Client: The target is a restriction endonuclease type IV Mrr domain-containing protein from Gammaproteobacteria.

Target sequence: MSWAQYEKVCEKILKYLFPNDLHGWHSQKRTDDGLNRYDYVCRVRPTTEFWKFVIDHLDSRYVLFEFKNYSGRIKQGQILTTEKYLLERGLRRMAIIMTRVGAEPHAVAMTQGAMREQGKLMLIVNDEKVCEMLHMKERGEDPTDCLFEIADNFLLTLPR

Starting minibinder: MKEWKVLIIELRALKYVKKMAKDVSKKDLEKYIDKAFEKVKEKLEEYGLGDDPEVLKYLKDTVTEYWVERYGLKYDDDDDDDDDD

Backbone model:
């Protein structure tokens, strides 16, 4: 029940932030962990520089959203299921993983490996960044600038 | 109240409504609600919302609703609760 509430709040947040940027809110059922966990796959429109980057430089028509309602930092195994749903030839090379507090170093290392080896970009977003985007939207600013900052920091710090 | 405030409150409140001890009294439930309220209020202050009476009322109502609902769910079925920090 608390996971369903979190997922519903996250869906409302994303639709508030990106009403014209994302289309086709498709709920995708996962069975990898023995229990169903719903995520969304959305078609991306080139409405901002960030979404243009996703389309043009990642060659991704879609973005996957994952909602991880763990109170602590998410771990490597919790990233693995997301990576499996990203398909280069399915034009799904981008995921945004919404977490409460972020990820542990081993989970971050897995996202780095996925980008280096397969061009799969998985951005980890915590509650603070989500709230920052909400406040940016209210101020008339572009919340995807927050996502772009996360992506830039990730790409600039990829280990060799 | 503006939707962005509603969304921030709802998101933050869910973090602090945690698993509950099985034998929670009404007085203990009130303490859990007050604790969650204060924790979220701290997070809201960075957006200048910590002294807004409408925000604080909605926050109190929201954490109360979440705790009451979770307290009730404790008597129904299996629940996949997280440990909190």
């Amino acid at each position: 029940m608390s996971w369903a509430q979190y997922e519903k709040v996250c869906e409302k947040i994303l639709k508030y932030l990106f009403p014209n940027d994302l289309h086709g809110w498709h709920s995708q059922k996962r069975t990898d962990d023995g229990l169903n966990r719903y995520d969304y796959v959305c078609r991306v429109r080139p409405t901002t520089e960030f979404w243009k980057f996703v389309i043009d430089h990642l060659d991704s028509r879609y973005v996957l959203f994952e909602f991880k309602n763990y109170s602590g930092r998410i771990k490597q195994g919790q990233i693995l299921t997301t990576e499996k749903y990203l398909l280069e030839r399915g034009l799904r090379r981008m995921a945004i993983i919404m977490t409460r507090v972020g990820a542990e170093p081993h989970a971050v290392a897995m996202t780095q490996g996925a980008m280096r080896e397969q061009g799969k970009l998985m951005l980890i977003v915590n509650d603070e960044k989500v709230c920052e985007m909400l406040h940016m939207k209210e101020r008339g600013e572009d919340p995807t600038d927050c996502l772009f900052e996360i992506a830039d920091n990730f790409l600039l710090t990829l280990p060799r | 109240m503006k939707e962005w405030k509603v969304l921030i409150i709802e998101l933050r409140a869910l973090k602090y409504v945690k698993k509950m001890a099985k034998d929670v009294s009404k007085k203990d439930l009130e303490k859990y609600i007050d604790k969650a309220f204060e924790k979220v209020k701290e997070k809201l202050e960075e957006y200048g919302l910590g002294d807004d009476p409408e925000v604080l009322k909605y926050l109190k109502d929201t954490v109360t609703e979440y705790w009451v609902e979770r307290y009730g769910l404790k008597y129904d079925d299996d629940d996949d609760d997280d440990d909190d920090d």

Consultant: All structures and binding effects here are model predictions, so experiments might show something different.

Client: What happens in the first round, with binder mutations Glu3Ser, Tyr66His and Glu69Asp?

Consultant: The predicted loss is large, with no reliable complex to inspect. Originally, Glu3 lies against target Tyr16, Tyr66 grazes target Gln5 and Val9, and Glu69 hydrogen-bonds to Gln5. Smaller side chains may fall short of these partners.

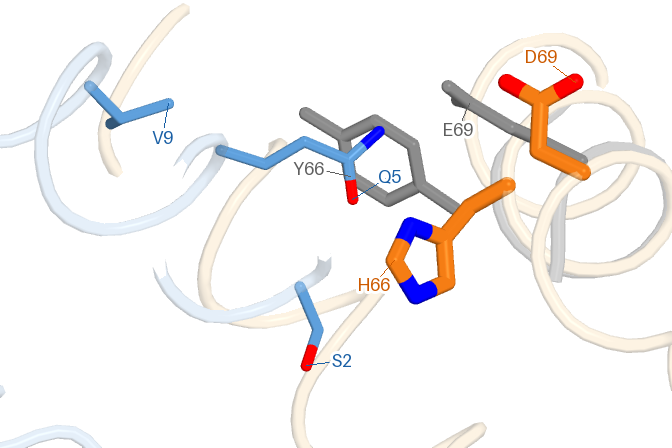
Tyr66His and Glu69Asp are overlaid on the earlier pose near target Gln5 and Val9, with old side chains gray, new ones orange and target residues blue. These views use one predicted model apiece and draw its polar contacts as dashes; the discussion ignores those that don't recur across predictions.

Client: And Glu10Ala in helix 1, with Tyr47Phe in helix 2?

Consultant: Predicted affinity falls sharply, and the binder's placement is uncertain. Alanine cannot make Glu10's salt bridge to target Lys12, while phenylalanine keeps the ring that meets target Cys131 and His135. I suspect the missing charge, though neither mutation is isolated.

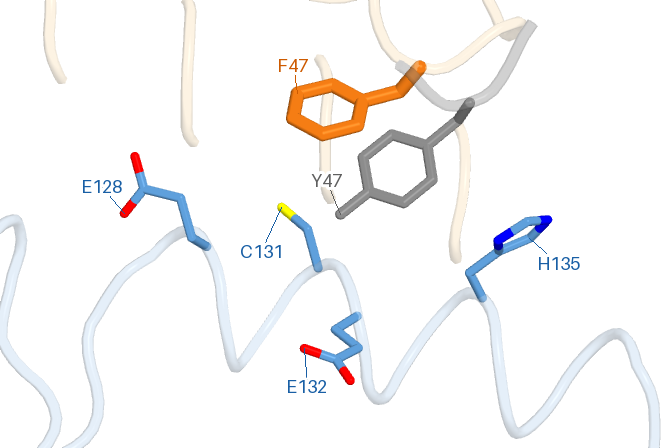
Tyr47Phe is overlaid on the earlier pose near target Cys131 and His135.

Client: How about Lys2Glu, Glu10Lys and Lys15Tyr?

Consultant: They are predicted to be very damaging and give no dependable structure. The charge reversals could turn salt bridges with target Glu138 and Lys12 into repulsions. Lys15's hydrogen bond to the target's Ser71 backbone is also at risk.

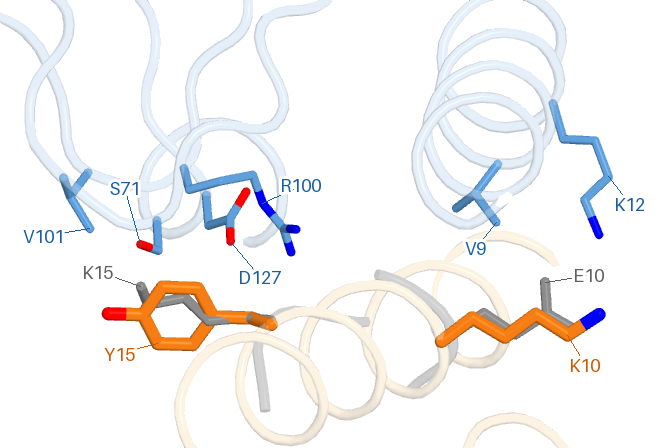
Lys15Tyr and Glu10Lys are overlaid on the earlier pose near target Lys12 and Ser71.

Client: What do Tyr66Phe, Glu69Leu and Arg70Ala do in helix 3?

Consultant: The predicted effect is negative. Phe66 rests against target Gln5, but the nonpolar Leu69 and Ala70 give up hydrogen bonds to target Gln5 and Ser2. The binder shifts, and a new bond from its Lys18 to the target's Asn69 backbone apparently fails to compensate.

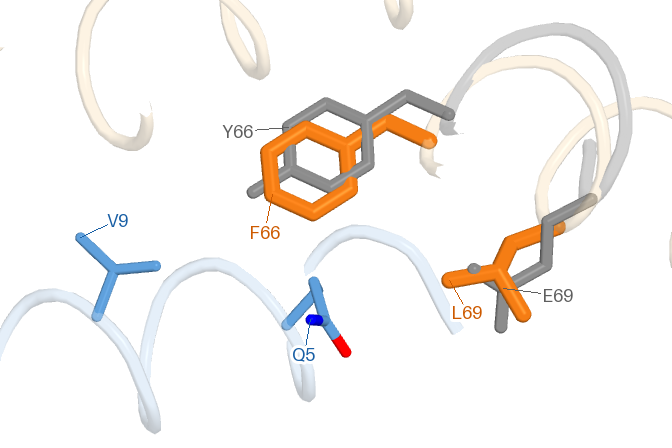
Tyr66Phe and Glu69Leu are shown beside target Gln5 and Val9.

Client: What about Leu7Trp, Leu73Pro and Asp81Glu?

Consultant: Predicted affinity is much lower. Trp7 keeps leucine's contacts with target Lys12, Ile13, Tyr16 and Leu134 and adds Val9. However, the binder moves, separating its Glu3 from Tyr16 and its Glu10 from Val9 and Lys12. The bulky ring may be responsible, or proline may distort helix 3.

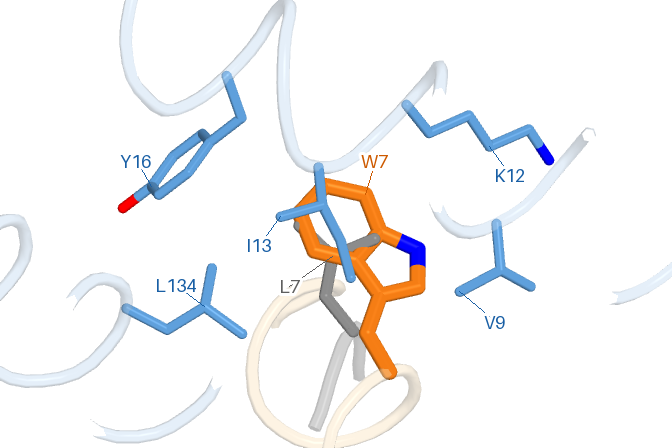
Leu7Trp is shown among target Lys12, Ile13, Tyr16 and Leu134.

Client: Suppose we take Leu11Ile, with Asp82Ser and Asp85Glu in the tail.

Consultant: That gives a predicted loss. Ile11 retains contacts with target Tyr6, Val9 and Ile13 and a backbone hydrogen bond to Arg100, but loses Asp127 and Val130. Its earlier branching may fit less well. Binder Arg12 also leaves Asp127, and binder Glu46 comes near the like-charged target Glu128. Neither tail position has a lasting contact.

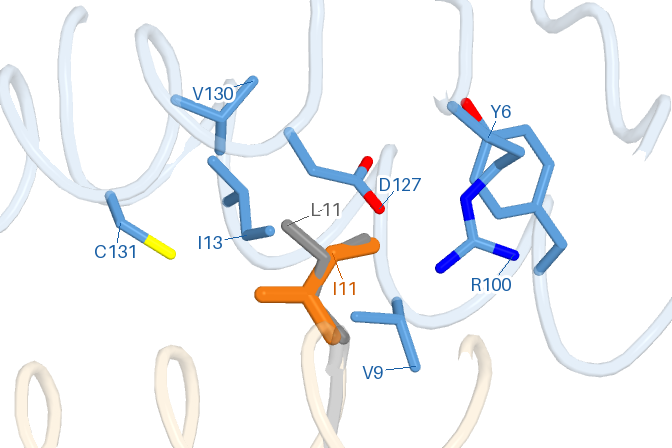
Leu11Ile is shown with target Tyr6, Ile13, Asp127 and Val130.

Client: How do Lys2Arg, Leu7Tyr and Leu14Ile fare?

Consultant: Predicted affinity drops steeply, leaving the binding mode unresolved. Arginine preserves the charge facing target Glu138. Tyrosine may crowd Leu7's site, and isoleucine may alter Leu14's fit against target Gln5, Tyr6 and Val9.

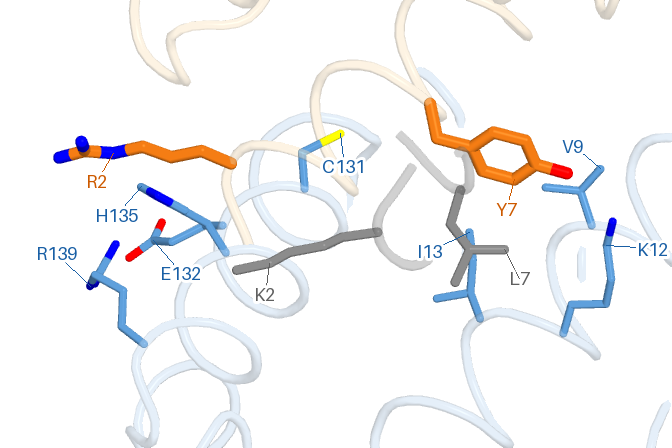
Leu7Tyr and Lys2Arg are overlaid on the earlier pose with target residues including Lys12, Ile13 and His135.

Client: And a round with Leu11Gln, Asp79Glu and Asp82His?

Consultant: The predicted effect is strongly negative, with no trustworthy placement. The tail positions had little contact to lose, so the likelier cause is putting a polar amide into Leu11's largely hydrophobic site.

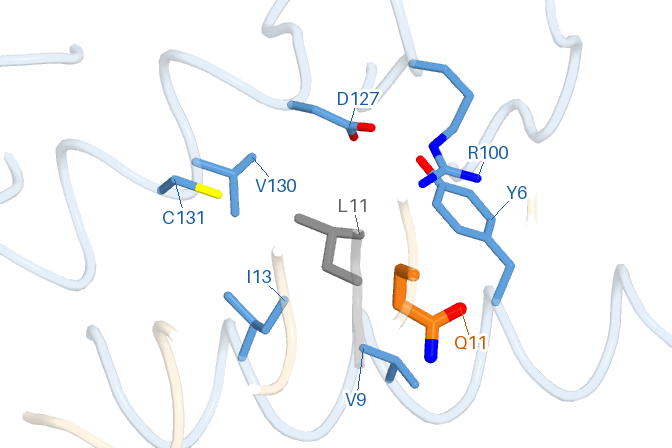
Leu11Gln is overlaid on the earlier pose among target Tyr6, Val9, Ile13 and Val130.

Client: What comes of Trp4Ser, Lys5Arg and Glu46Lys?

Consultant: They bring a predicted gain and become the baseline. Ser4 keeps tryptophan's contact with target Tyr16 and hydrogen bond to Glu138, while trading His135 for Leu134. Arg5 and Lys46 form salt bridges to target Glu138 and Glu128, where their predecessors had no lasting contact. Positive charge plausibly suits these acids, but the credit belongs to the set.

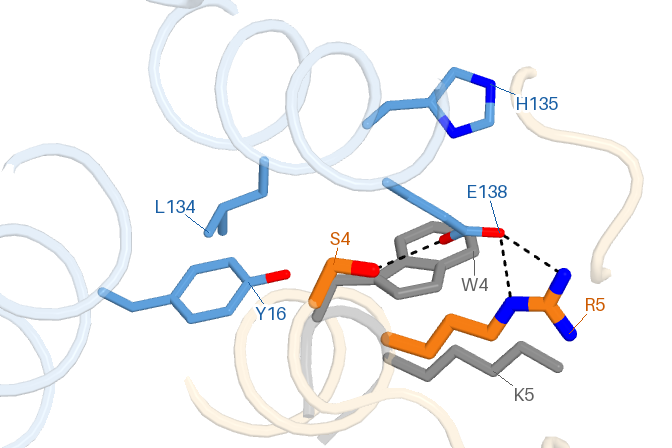
Trp4Ser and Lys5Arg are shown near target Tyr16, Leu134 and Glu138.

Client: From there, what about Ile8Met with Tyr47Phe?

Consultant: Predicted affinity rises, and both are carried into the baseline. Met8 keeps isoleucine's contacts with target Cys131 and Leu134 and reaches His135. Phe47 adds target Glu132 to Cys131 and His135. Flexible methionine and a ring without its hydroxyl may fit this helix more closely. Binder Lys15 gains a hydrogen bond to the target's Ser71 backbone, though Lys46 loses its salt bridge and Tyr66 its contact with target Gln5. The result also points toward Glu10Ala as the problem in the second round.

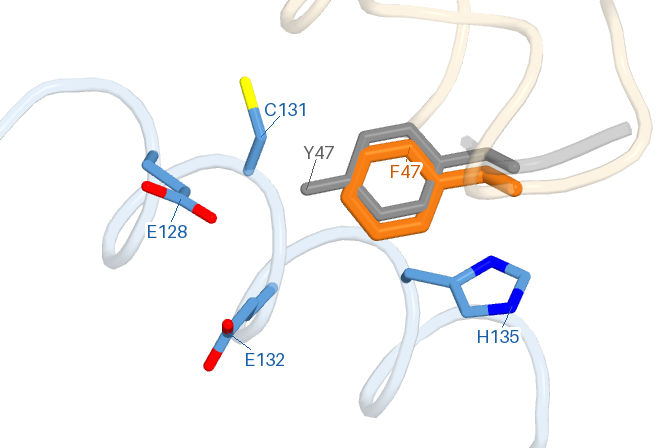
Tyr47Phe is shown against target Cys131, Glu132 and His135.

Client: What is the effect of Arg5Ala, Asp80Gly and Asp82Ala?

Consultant: They are predicted to be tolerated, with little change, so the baseline stays. Ala5 loses the salt bridge to target Glu138, but binder Ser4 settles against that residue and Lys46 pairs with target Glu128 again. The tail positions remain unengaged. Arg5 therefore looks dispensable here.

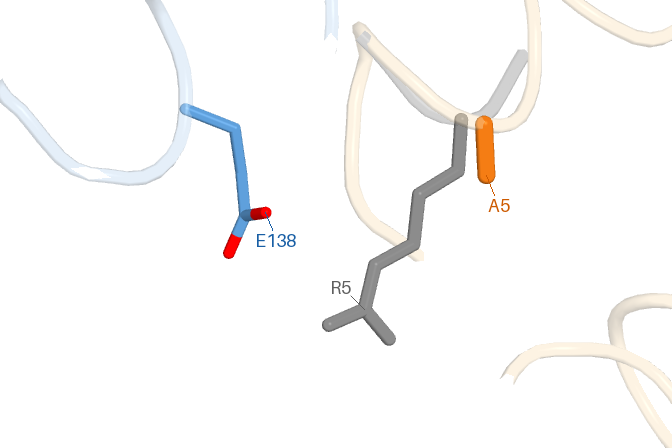
Arg5Ala is shown beside target Glu138.

Client: And Glu3Lys, with Asp28Glu in helix 2?

Consultant: A large loss is predicted, without a reliable complex. In the baseline, Glu3 touches target Tyr16 and Asp28 has no lasting partner on the target. Those contacts do not explain the result.

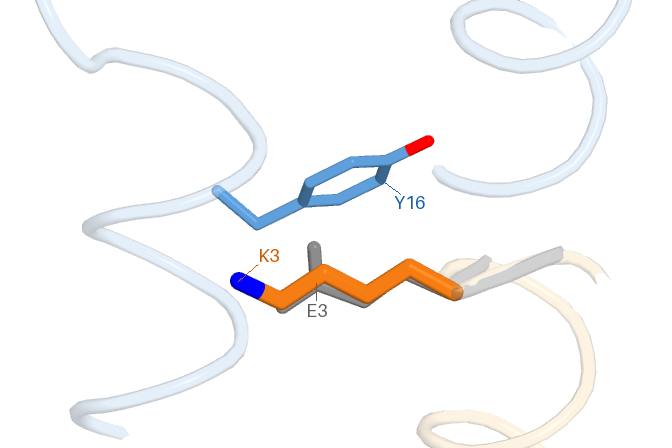
Glu3Lys is shown beside target Tyr16.

Client: How does the binder take Ser4Tyr, Leu7Val and Arg70His?

Consultant: Predicted affinity is far lower, and the arrangement is uncertain. Valine may underfill Leu7's site, and histidine may miss Arg70's hydrogen bond to target Ser2. Tyrosine could disrupt Ser4's bond to target Glu138, but size alone is a weak explanation, since tryptophan fits there in the starting design.

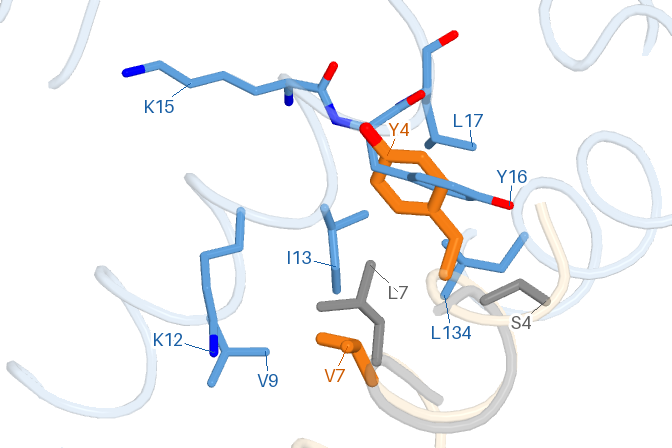
Ser4Tyr and Leu7Val are overlaid on the earlier pose near target Ile13, Tyr16 and Leu134.

Client: What about Glu10Asp, Asp80Glu and Asp84Glu?

Consultant: The set is predicted to be highly damaging, with no credible binding mode. Every charge is preserved, and neither tail position holds the target. Aspartate may be too short to match Glu10's contact with target Val9 and salt bridge to Lys12.

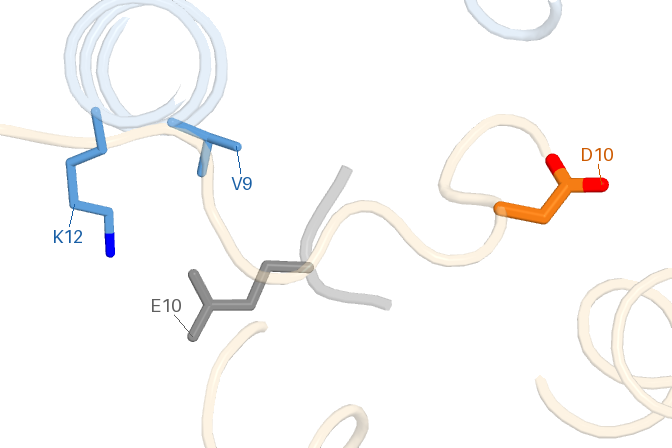
Glu10Asp is overlaid on the earlier pose beside target Val9 and Lys12.

Client: And Glu3Lys, Phe47Tyr and Val63Ile?

Consultant: Predicted affinity is essentially unchanged, so the baseline stands. Lys3 still touches target Tyr16, showing that lysine can be accommodated and leaving the earlier loss with Asp28Glu unexplained. Tyr47 keeps target Cys131 and His135 but loses Glu132, and position 63 stays out of contact. Binder Lys46 regains its salt bridge as Lys15 loses its hydrogen bond. Either ring seems acceptable at 47.

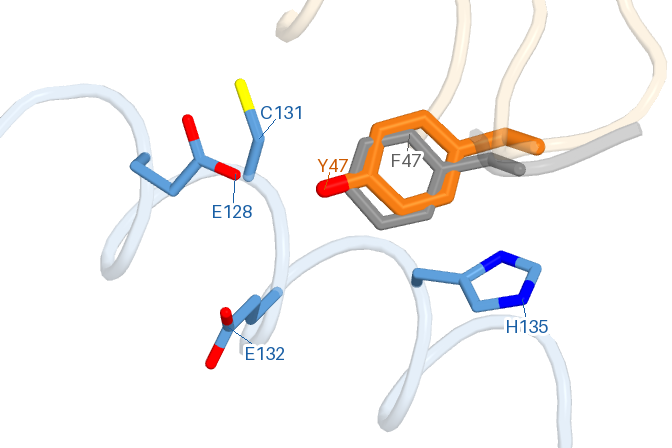
Phe47Tyr is shown near target Cys131, Glu132 and His135.

Client: Which design is best overall?

Consultant: The one from the tenth round, carrying Trp4Ser, Lys5Arg, Ile8Met, Glu46Lys and Tyr47Phe. Its predicted affinity is higher than the starting design's, and its interface is modelled with confidence.

Final sequence: MKESRVLMIELRALKYVKKMAKDVSKKDLEKYIDKAFEKVKEKLEKFGLGDDPEVLKYLKDTVTEYWVERYGLKYDDDDDDDDDD

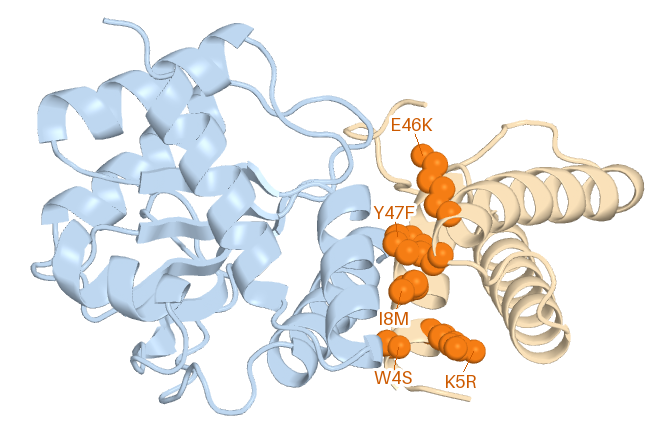
The final complex has the target in pale blue, the binder in pale orange and the side chains changed from the start as orange spheres.

Client: So what does this target want from a binder?

Consultant: The predictions favor a hydrophobic face on helix 1, with Leu7 against target Ile13, Tyr16 and Leu134, Leu11 against Tyr6, Val9, Ile13 and Val130, and Leu14 beside Gln5 and Tyr6. They also favor Glu10, with both the charge and the reach to pair with target Lys12. Every variant that alters one of these four has lower predicted affinity, although each carries other mutations too.

Near target Cys131 and His135, the favored combination is methionine at binder position 8 and an aromatic ring at 47. Around the edge, the best design has serine at 4 bonding to target Glu138 and lysine at 46, which in some models pairs with target Glu128. Position 5 and the tail's positions 80 and 82 appear more forgiving.

The predictions argue against enlarging or shrinking Leu7, making Leu11 polar or branched near the backbone, shortening Glu10 or removing its negative charge, and stripping the polar side chains from 69 and 70 together.